Scientist: Which surface does this nanobody cover on its target, the 3-hydroxylacyl-ACP dehydratase from Pseudomonadota?

Target: MCLLDMVELWSKSEIVCRTSSHRFPDNPLRANGALGIGNGIEYAAQAMAVHGALLADQDETPAVGYLTSVRDVHWQRTRLDDISSDLTIRAERISGNNINILYNFAVLAEGATLLTGRASVMLNTENL

Starting nanobody: QVKLEESGGGLVQAGGSLRLSCAASERTFRGYFMAWFRQAPGAEREFVAVIGPYGGSTYYADSVKGRFTISRDNAKVTVYLQMNNLKREDTAVYFCAVLEPVGPGGRISAEIYWGQGTQVTVSS

This is the structural model for those sequences.
Amino acid sequence: MCLLDMVELWSKSEIVCRTSSHRFPDNPLRANGALGIGNGIEYAAQAMAVHGALLADQDETPAVGYLTSVRDVHWQRTRLDDISSDLTIRAERISGNNINILYNFAVLAEGATLLTGRASVMLNTENL
Amino acid sequence: QVKLEESGGGLVQAGGSLRLSCAASERTFRGYFMAWFRQAPGAEREFVAVIGPYGGSTYYADSVKGRFTISRDNAKVTVYLQMNNLKREDTAVYFCAVLEPVGPGGRISAEIYWGQGTQVTVSS
């Protein structure tokens, strides 16, 4: 399931997406009727996936990425499903090459930061 | 086999309009981002526009903002690009794309399914 509603902007180093799917009762990431804050990492992962696809070169098959680490995770809330406004999902490439990419990510609502962290993504090089 | 079938390209005078269409053969593409890219002679493929799966907003390259409109019909699994006020620099092969963000859990990927391209030529 695509969790994201739209791309607000992107560049070579950054993507910003918005979504309302955190409010959907049938969101598949819900457990015990709630969407926990840790699921913001899945939202960030989907933003990174869309970012990679939009950056795709003329050879066109984007490398499949694997989330190899998530570090420095900080949160201001315990759940997402009770937030009435849309979420903003930001992912920014800090460093990387055609094998490994480091992203900062954030989940925000109404300008307030809810979740931040850093993710390492290893690209599958079999298609190189 | 997944196929994207583009149509609507052709020769048009500067200032004119064209509408490109791209039909996807798979109904599962209704849930994915759809996009247009283009490639001018001797250049790299560049992003043109993207539209989200749930009637979300669109995003455009600066060079086409205000002139091009991306839209979609999910019943037909079809994406459109309305191109108005065409300029010589819009001459390119235009490619339809479907972006599938895959894999909750540890996998991060967006699979891109490309069309064959349709030629747009803007004459002066």

Colleague: A largely nonpolar helix face and the neighbouring strands and loops. Every structure and outcome here is computed, not measured. Numbering runs sequentially along each chain, and substitutions are always in the binder.

Scientist: What's your verdict on Y54V+L99M?

Colleague: Unfavourable; predicted binding drops. In CDR2, Y54 hydrogen-bonds to the backbone of target C2, which valine's side chain cannot do. In CDR3, L99 rests on target A53 and L54. The variant has no reliable pose, so either change could be responsible.

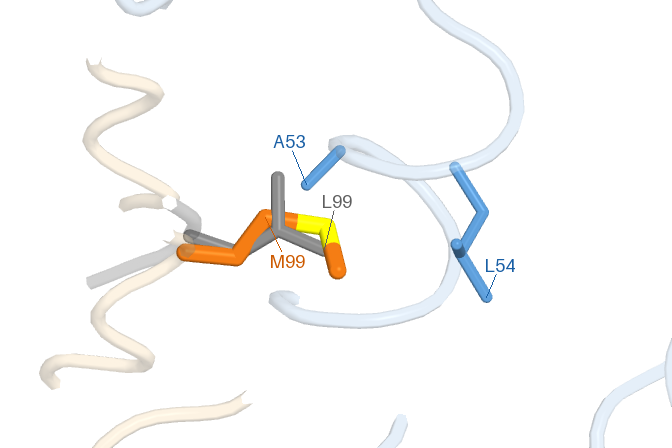
L99M beside target A53 and L54, with the old side chain gray, the new orange and target residues blue. Throughout, dashed lines are the polar contacts of just the one model drawn; only those that persist from model to model count as bonds in the text.

Scientist: Does G31D+P101Y push affinity up or down?

Colleague: Down, the prediction says. G31 in CDR1 grazes target C2, and P101 in CDR3 lies against target C2 and V50. Both side chains grow, but without a dependable pose the cause is unclear.

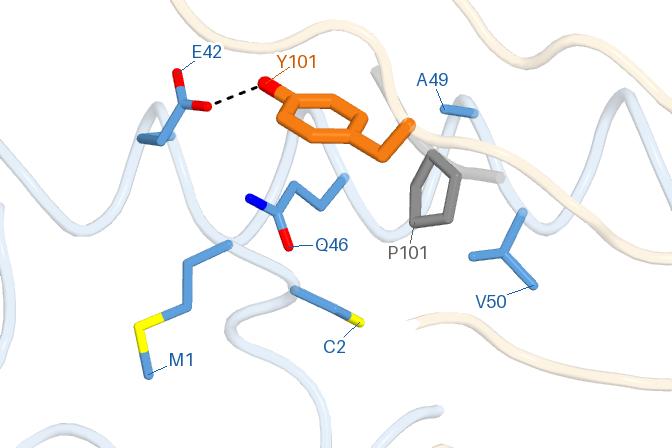
P101Y near target C2, E42, Q46, A49 and V50.

Scientist: Does G105S+I112V outperform the starting design?

Colleague: Yes, in predicted binding, so it becomes the best design so far. In CDR3, serine gives up G105's backbone hydrogen bond to target E42, while the smaller valine still touches target A53. Those contacts don't explain the gain.

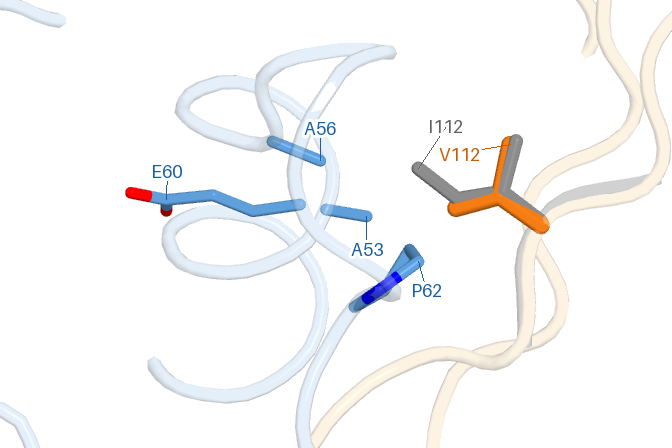
I112V near target A53, A56 and P62.

Scientist: What does F33Y+Y59I do to binding?

Colleague: It greatly weakens predicted binding, leaving no trustworthy pose. F33 in CDR1 sits among target C2, L4, M6, V7 and V50, a greasy patch that may not welcome a hydroxyl. Y59 in CDR2 spans the target strand from V7 to W10, which isoleucine might cover poorly.

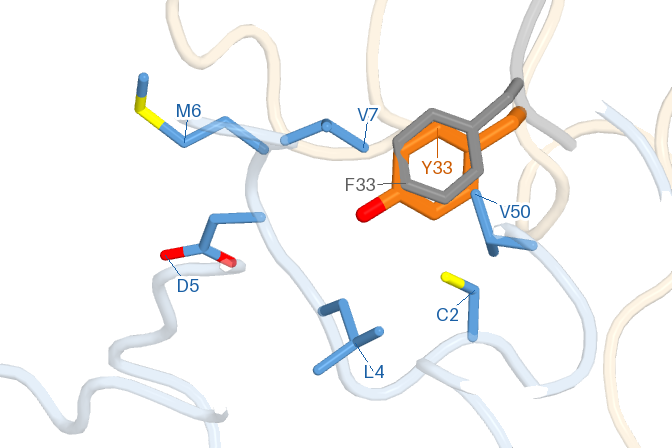
F33Y among target C2, L4, M6, V7 and V50.

Scientist: Any benefit from P53Y+Y59R?

Colleague: None; it's a large predicted liability. P53 in CDR2 touches target C2, where tyrosine may be too bulky, and arginine replaces Y59's ring with a flexible, charged chain. With no credible pose, both explanations are guesses.

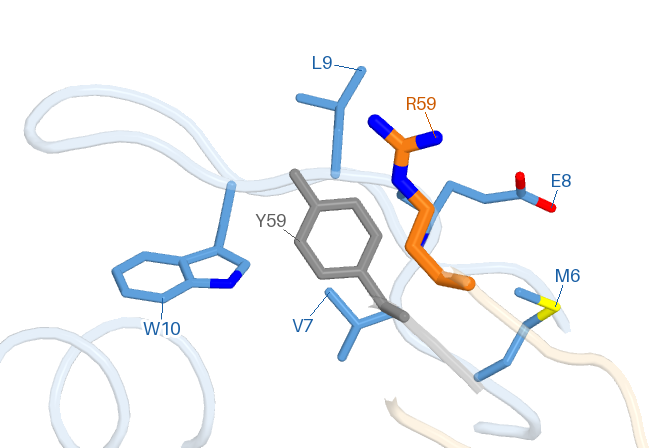
Y59R along target M6 to W10.

Scientist: How would you judge T58A+P101Y?

Colleague: Very favourably; predicted binding rises sharply, making this the best design so far. T58 in CDR2 only brushed target M6 and V7, and alanine makes no lasting contact. Proline touched target C2, whereas Y101 lies against the helix at Q46 and A49 and hydrogen-bonds to E42. Binder Y32 now meets target C2, binder V50 reaches target L54, and L99 shifts from target L54 to V50.

The tyrosine plausibly drives the gain, though it isn't isolated. Its earlier setback came with G31D and without G105S+I112V, so context seems to matter.

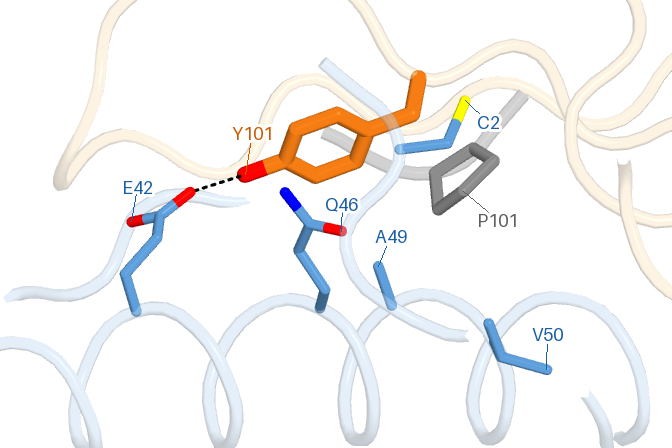
P101Y near target C2, E42, Q46, A49 and V50.

Scientist: Which way does Y32F+Y101E move affinity?

Colleague: Steeply down, as modelled. Y32 in CDR1 hydrogen-bonds to target Q46 and the backbone of L3 and L4; phenylalanine lacks the hydroxyl and loses steady contact. E101 touches target C2, A49 and V50 but loses the bond to E42, whose like charge may repel it.

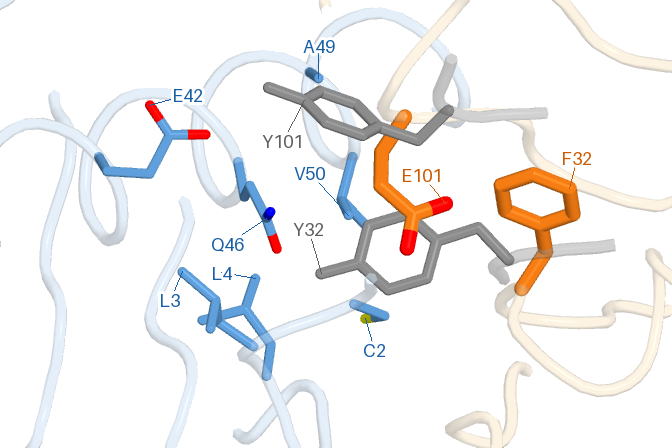
Y101E and Y32F near target C2, L3, L4, E42 and Q46.

Scientist: Does G106T+V112M beat the best design so far?

Colleague: No, predicted binding is on par, so neither substitution is kept. In CDR3, T106 forms a backbone hydrogen bond with target L67 where glycine had no steady contact, and methionine touches target A53 as valine did. Binder I108 gains target M48 while Y101 loses target A49, perhaps an even trade.

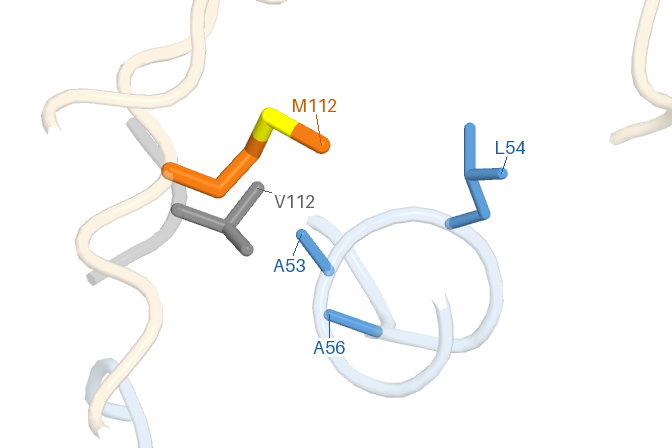
V112M near target A53, L54 and A56.

Scientist: How does L99Y+V112M affect binding?

Colleague: It weakens computed binding greatly. M112 still touches target A53, but Y99 trades leucine's contact with target V50 for L54. Binder F37 and V50 both lose target L54, and Y32 loses target C2. Since V112M appeared in a neutral variant, I suspect the larger ring displaces its neighbours.

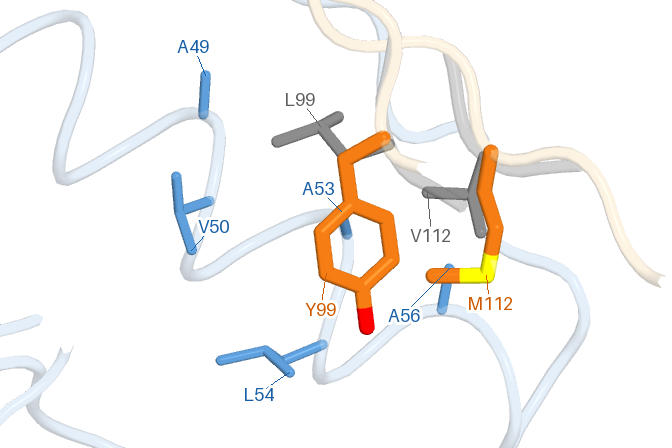
L99Y and V112M near target V50, A53 and L54.

Scientist: Anything to gain from F33M+Y54I?

Colleague: No, a heavy loss is predicted, with no reliable pose. Methionine replaces the flat ring against target L4, M6, V7 and V50, and isoleucine cannot supply Y54's side-chain bond to target C2. Either could matter.

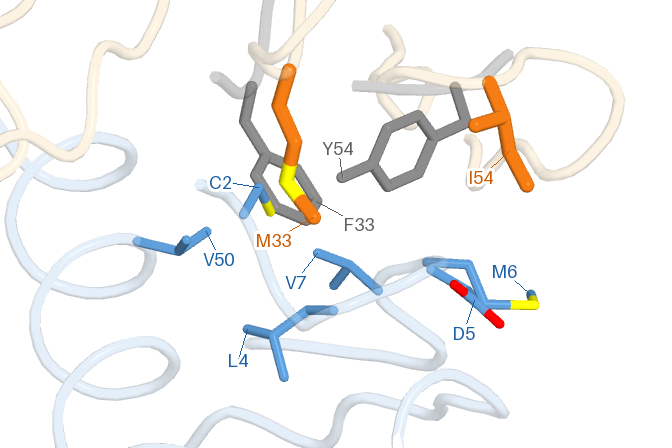
F33M and Y54I near target C2, L4, M6, V7 and V50.

Scientist: And your verdict on G52L+Y101F?

Colleague: Strongly unfavourable for predicted binding. G52 in CDR2 just brushes target D5 and may leave no room for leucine. Phenylalanine lacks the hydroxyl that bonds to target E42. No convincing pose emerges, and the effects can't be separated.

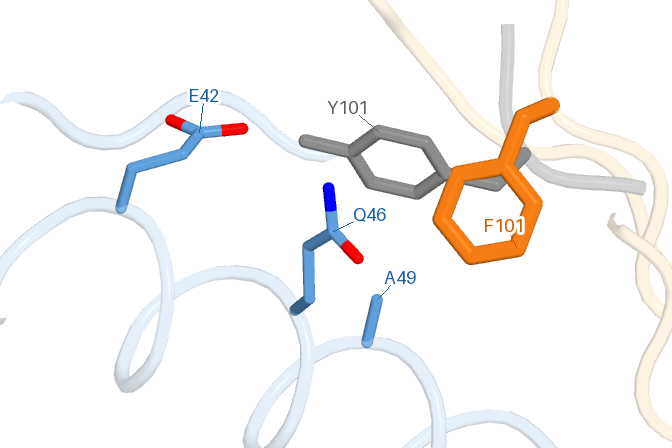
Y101F, laid onto the earlier design's pose, near target E42, Q46 and A49.

Scientist: Does Y59N+Y113M raise or lower affinity?

Colleague: It lowers predicted affinity. Asparagine hydrogen-bonds to target W10 and the backbone of E8, but retains tyrosine's packing only at V7. In CDR3, methionine loses Y113's contact with target P62, and binder Y32 and Y54 both let go of target C2. The new bonds apparently don't compensate.

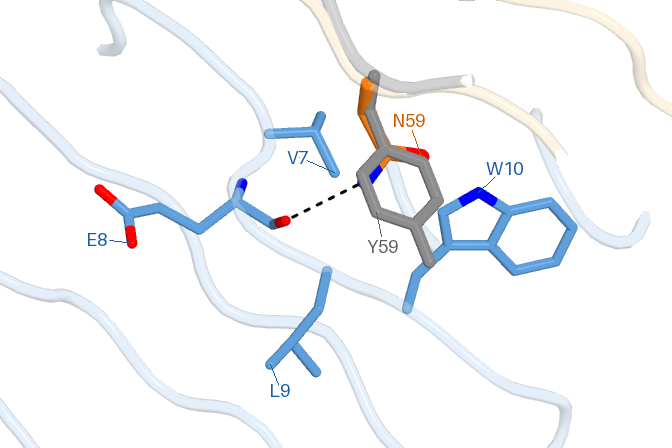
Y59N along target V7 to W10.

Scientist: Is Y32M+S105V an improvement on the best design so far?

Colleague: No, it's predicted to bind less well. Neither serine nor valine at 105 holds the target steadily. Methionine loses Y32's hydrogen bonds and its packing against target C2 and Q46, the likelier cause.

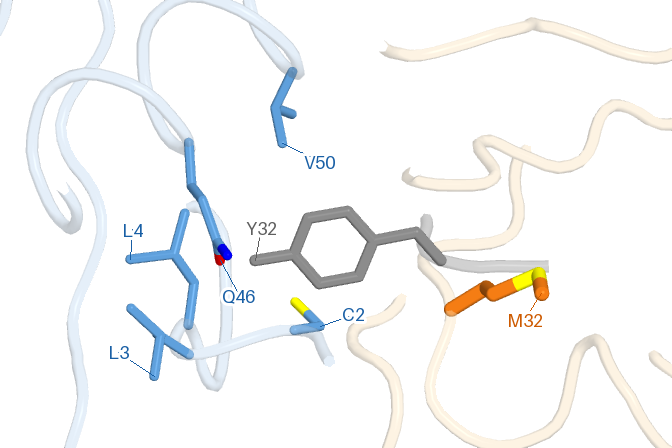
Y32M near target C2, L3, L4 and Q46.

Scientist: What happens to binding with Y59W+A110Y?

Colleague: It weakens considerably in the prediction. Tryptophan still covers target V7 to W10 and adds a bond to E8's backbone. In CDR3, A110 only skimmed the target, whereas tyrosine presses against its A49, G52, A53 and A63. Yet Y32 loses target C2 and L99 loses target V50, so the extra bulk may shift the fit.

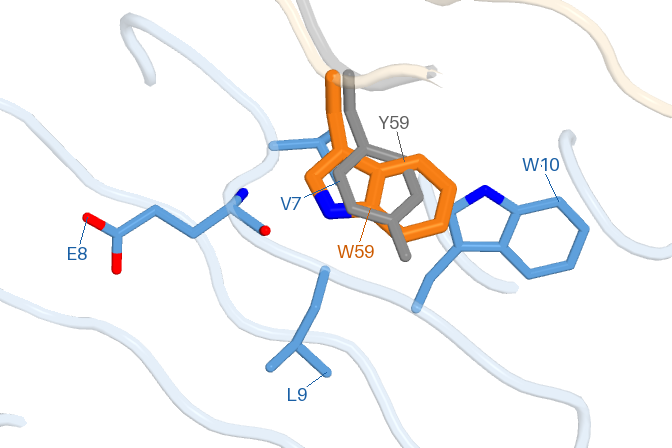
Y59W along target V7 to W10.

Scientist: Any advantage in Y32F+Y59H?

Colleague: None; it's a predicted liability. This time F32 touches target C2, Q46 and V50, but tyrosine's hydrogen bonds are again missing. The smaller histidine bonds to the backbone of target E8 but loses W10. Both losses may contribute.

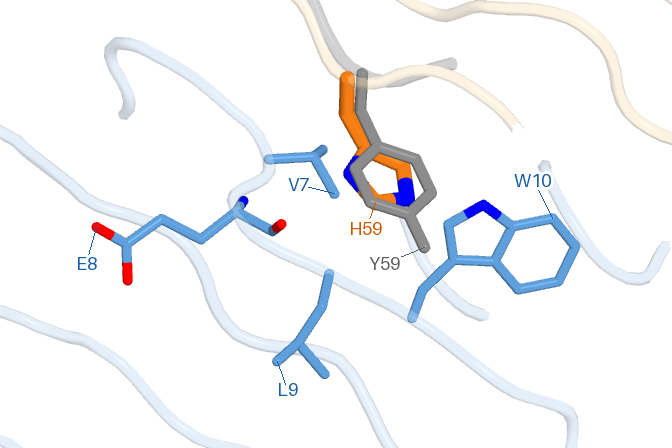
Y59H along target V7 to W10.

Scientist: How do you rate Y54I+S105L?

Colleague: Unfavourably; modelled binding falls. Leucine reaches target L29 and E42, where serine made no steady contact, but isoleucine loses Y54's bond to target C2 and merely grazes D5. That lost bond may outweigh the added packing.

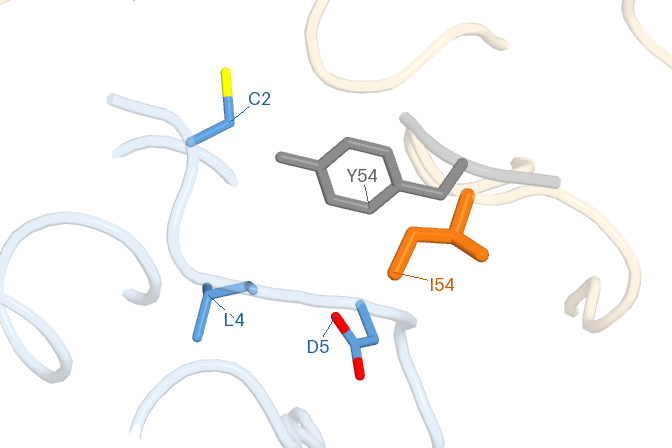
Y54I near target C2, L4 and D5.

Scientist: Which design comes out best overall?

Colleague: The one carrying T58A+P101Y+G105S+I112V, with a confidently modelled interface and far better predicted binding than the start.

Final nanobody: QVKLEESGGGLVQAGGSLRLSCAASERTFRGYFMAWFRQAPGAEREFVAVIGPYGGSAYYADSVKGRFTISRDNAKVTVYLQMNNLKREDTAVYFCAVLEYVGPSGRISAEVYWGQGTQVTVSS

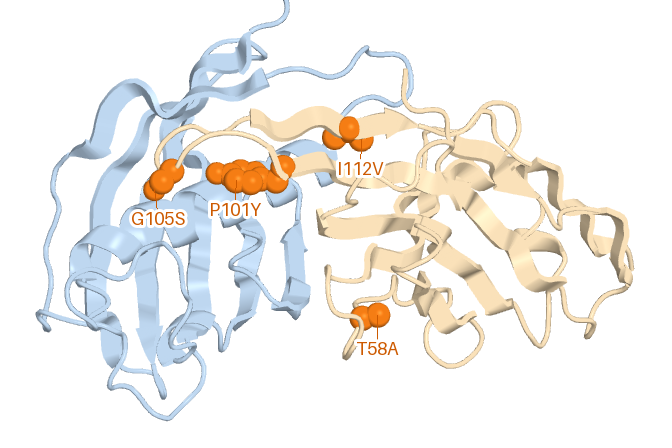
The final complex, target pale blue and binder pale orange, with side chains that differ from the start as orange spheres.

Scientist: So what does this target want from a binder?

Colleague: The predictions favor a nonpolar core edged with tyrosines. Binder F33 covers target L4, M6, V7 and V50. Binder F37, F47 and V50 meet target L54, while the aliphatic L99, I108 and V112 lie along the helix. Binder Y59 spans the strand from V7 to W10, and every variant replacing it fares worse.

The other key tyrosines supply hydrogen bonds: Y32 to target Q46 and the L3 and L4 backbone, Y54 to the C2 backbone, and Y101 to E42.

Substitutions all come in pairs, so individual roles are inferred. Still, the predictions argue against removing those hydroxyls, replacing F33, putting an acid near target E42, or adding bulk at binder positions 52, 53, 99 and 110.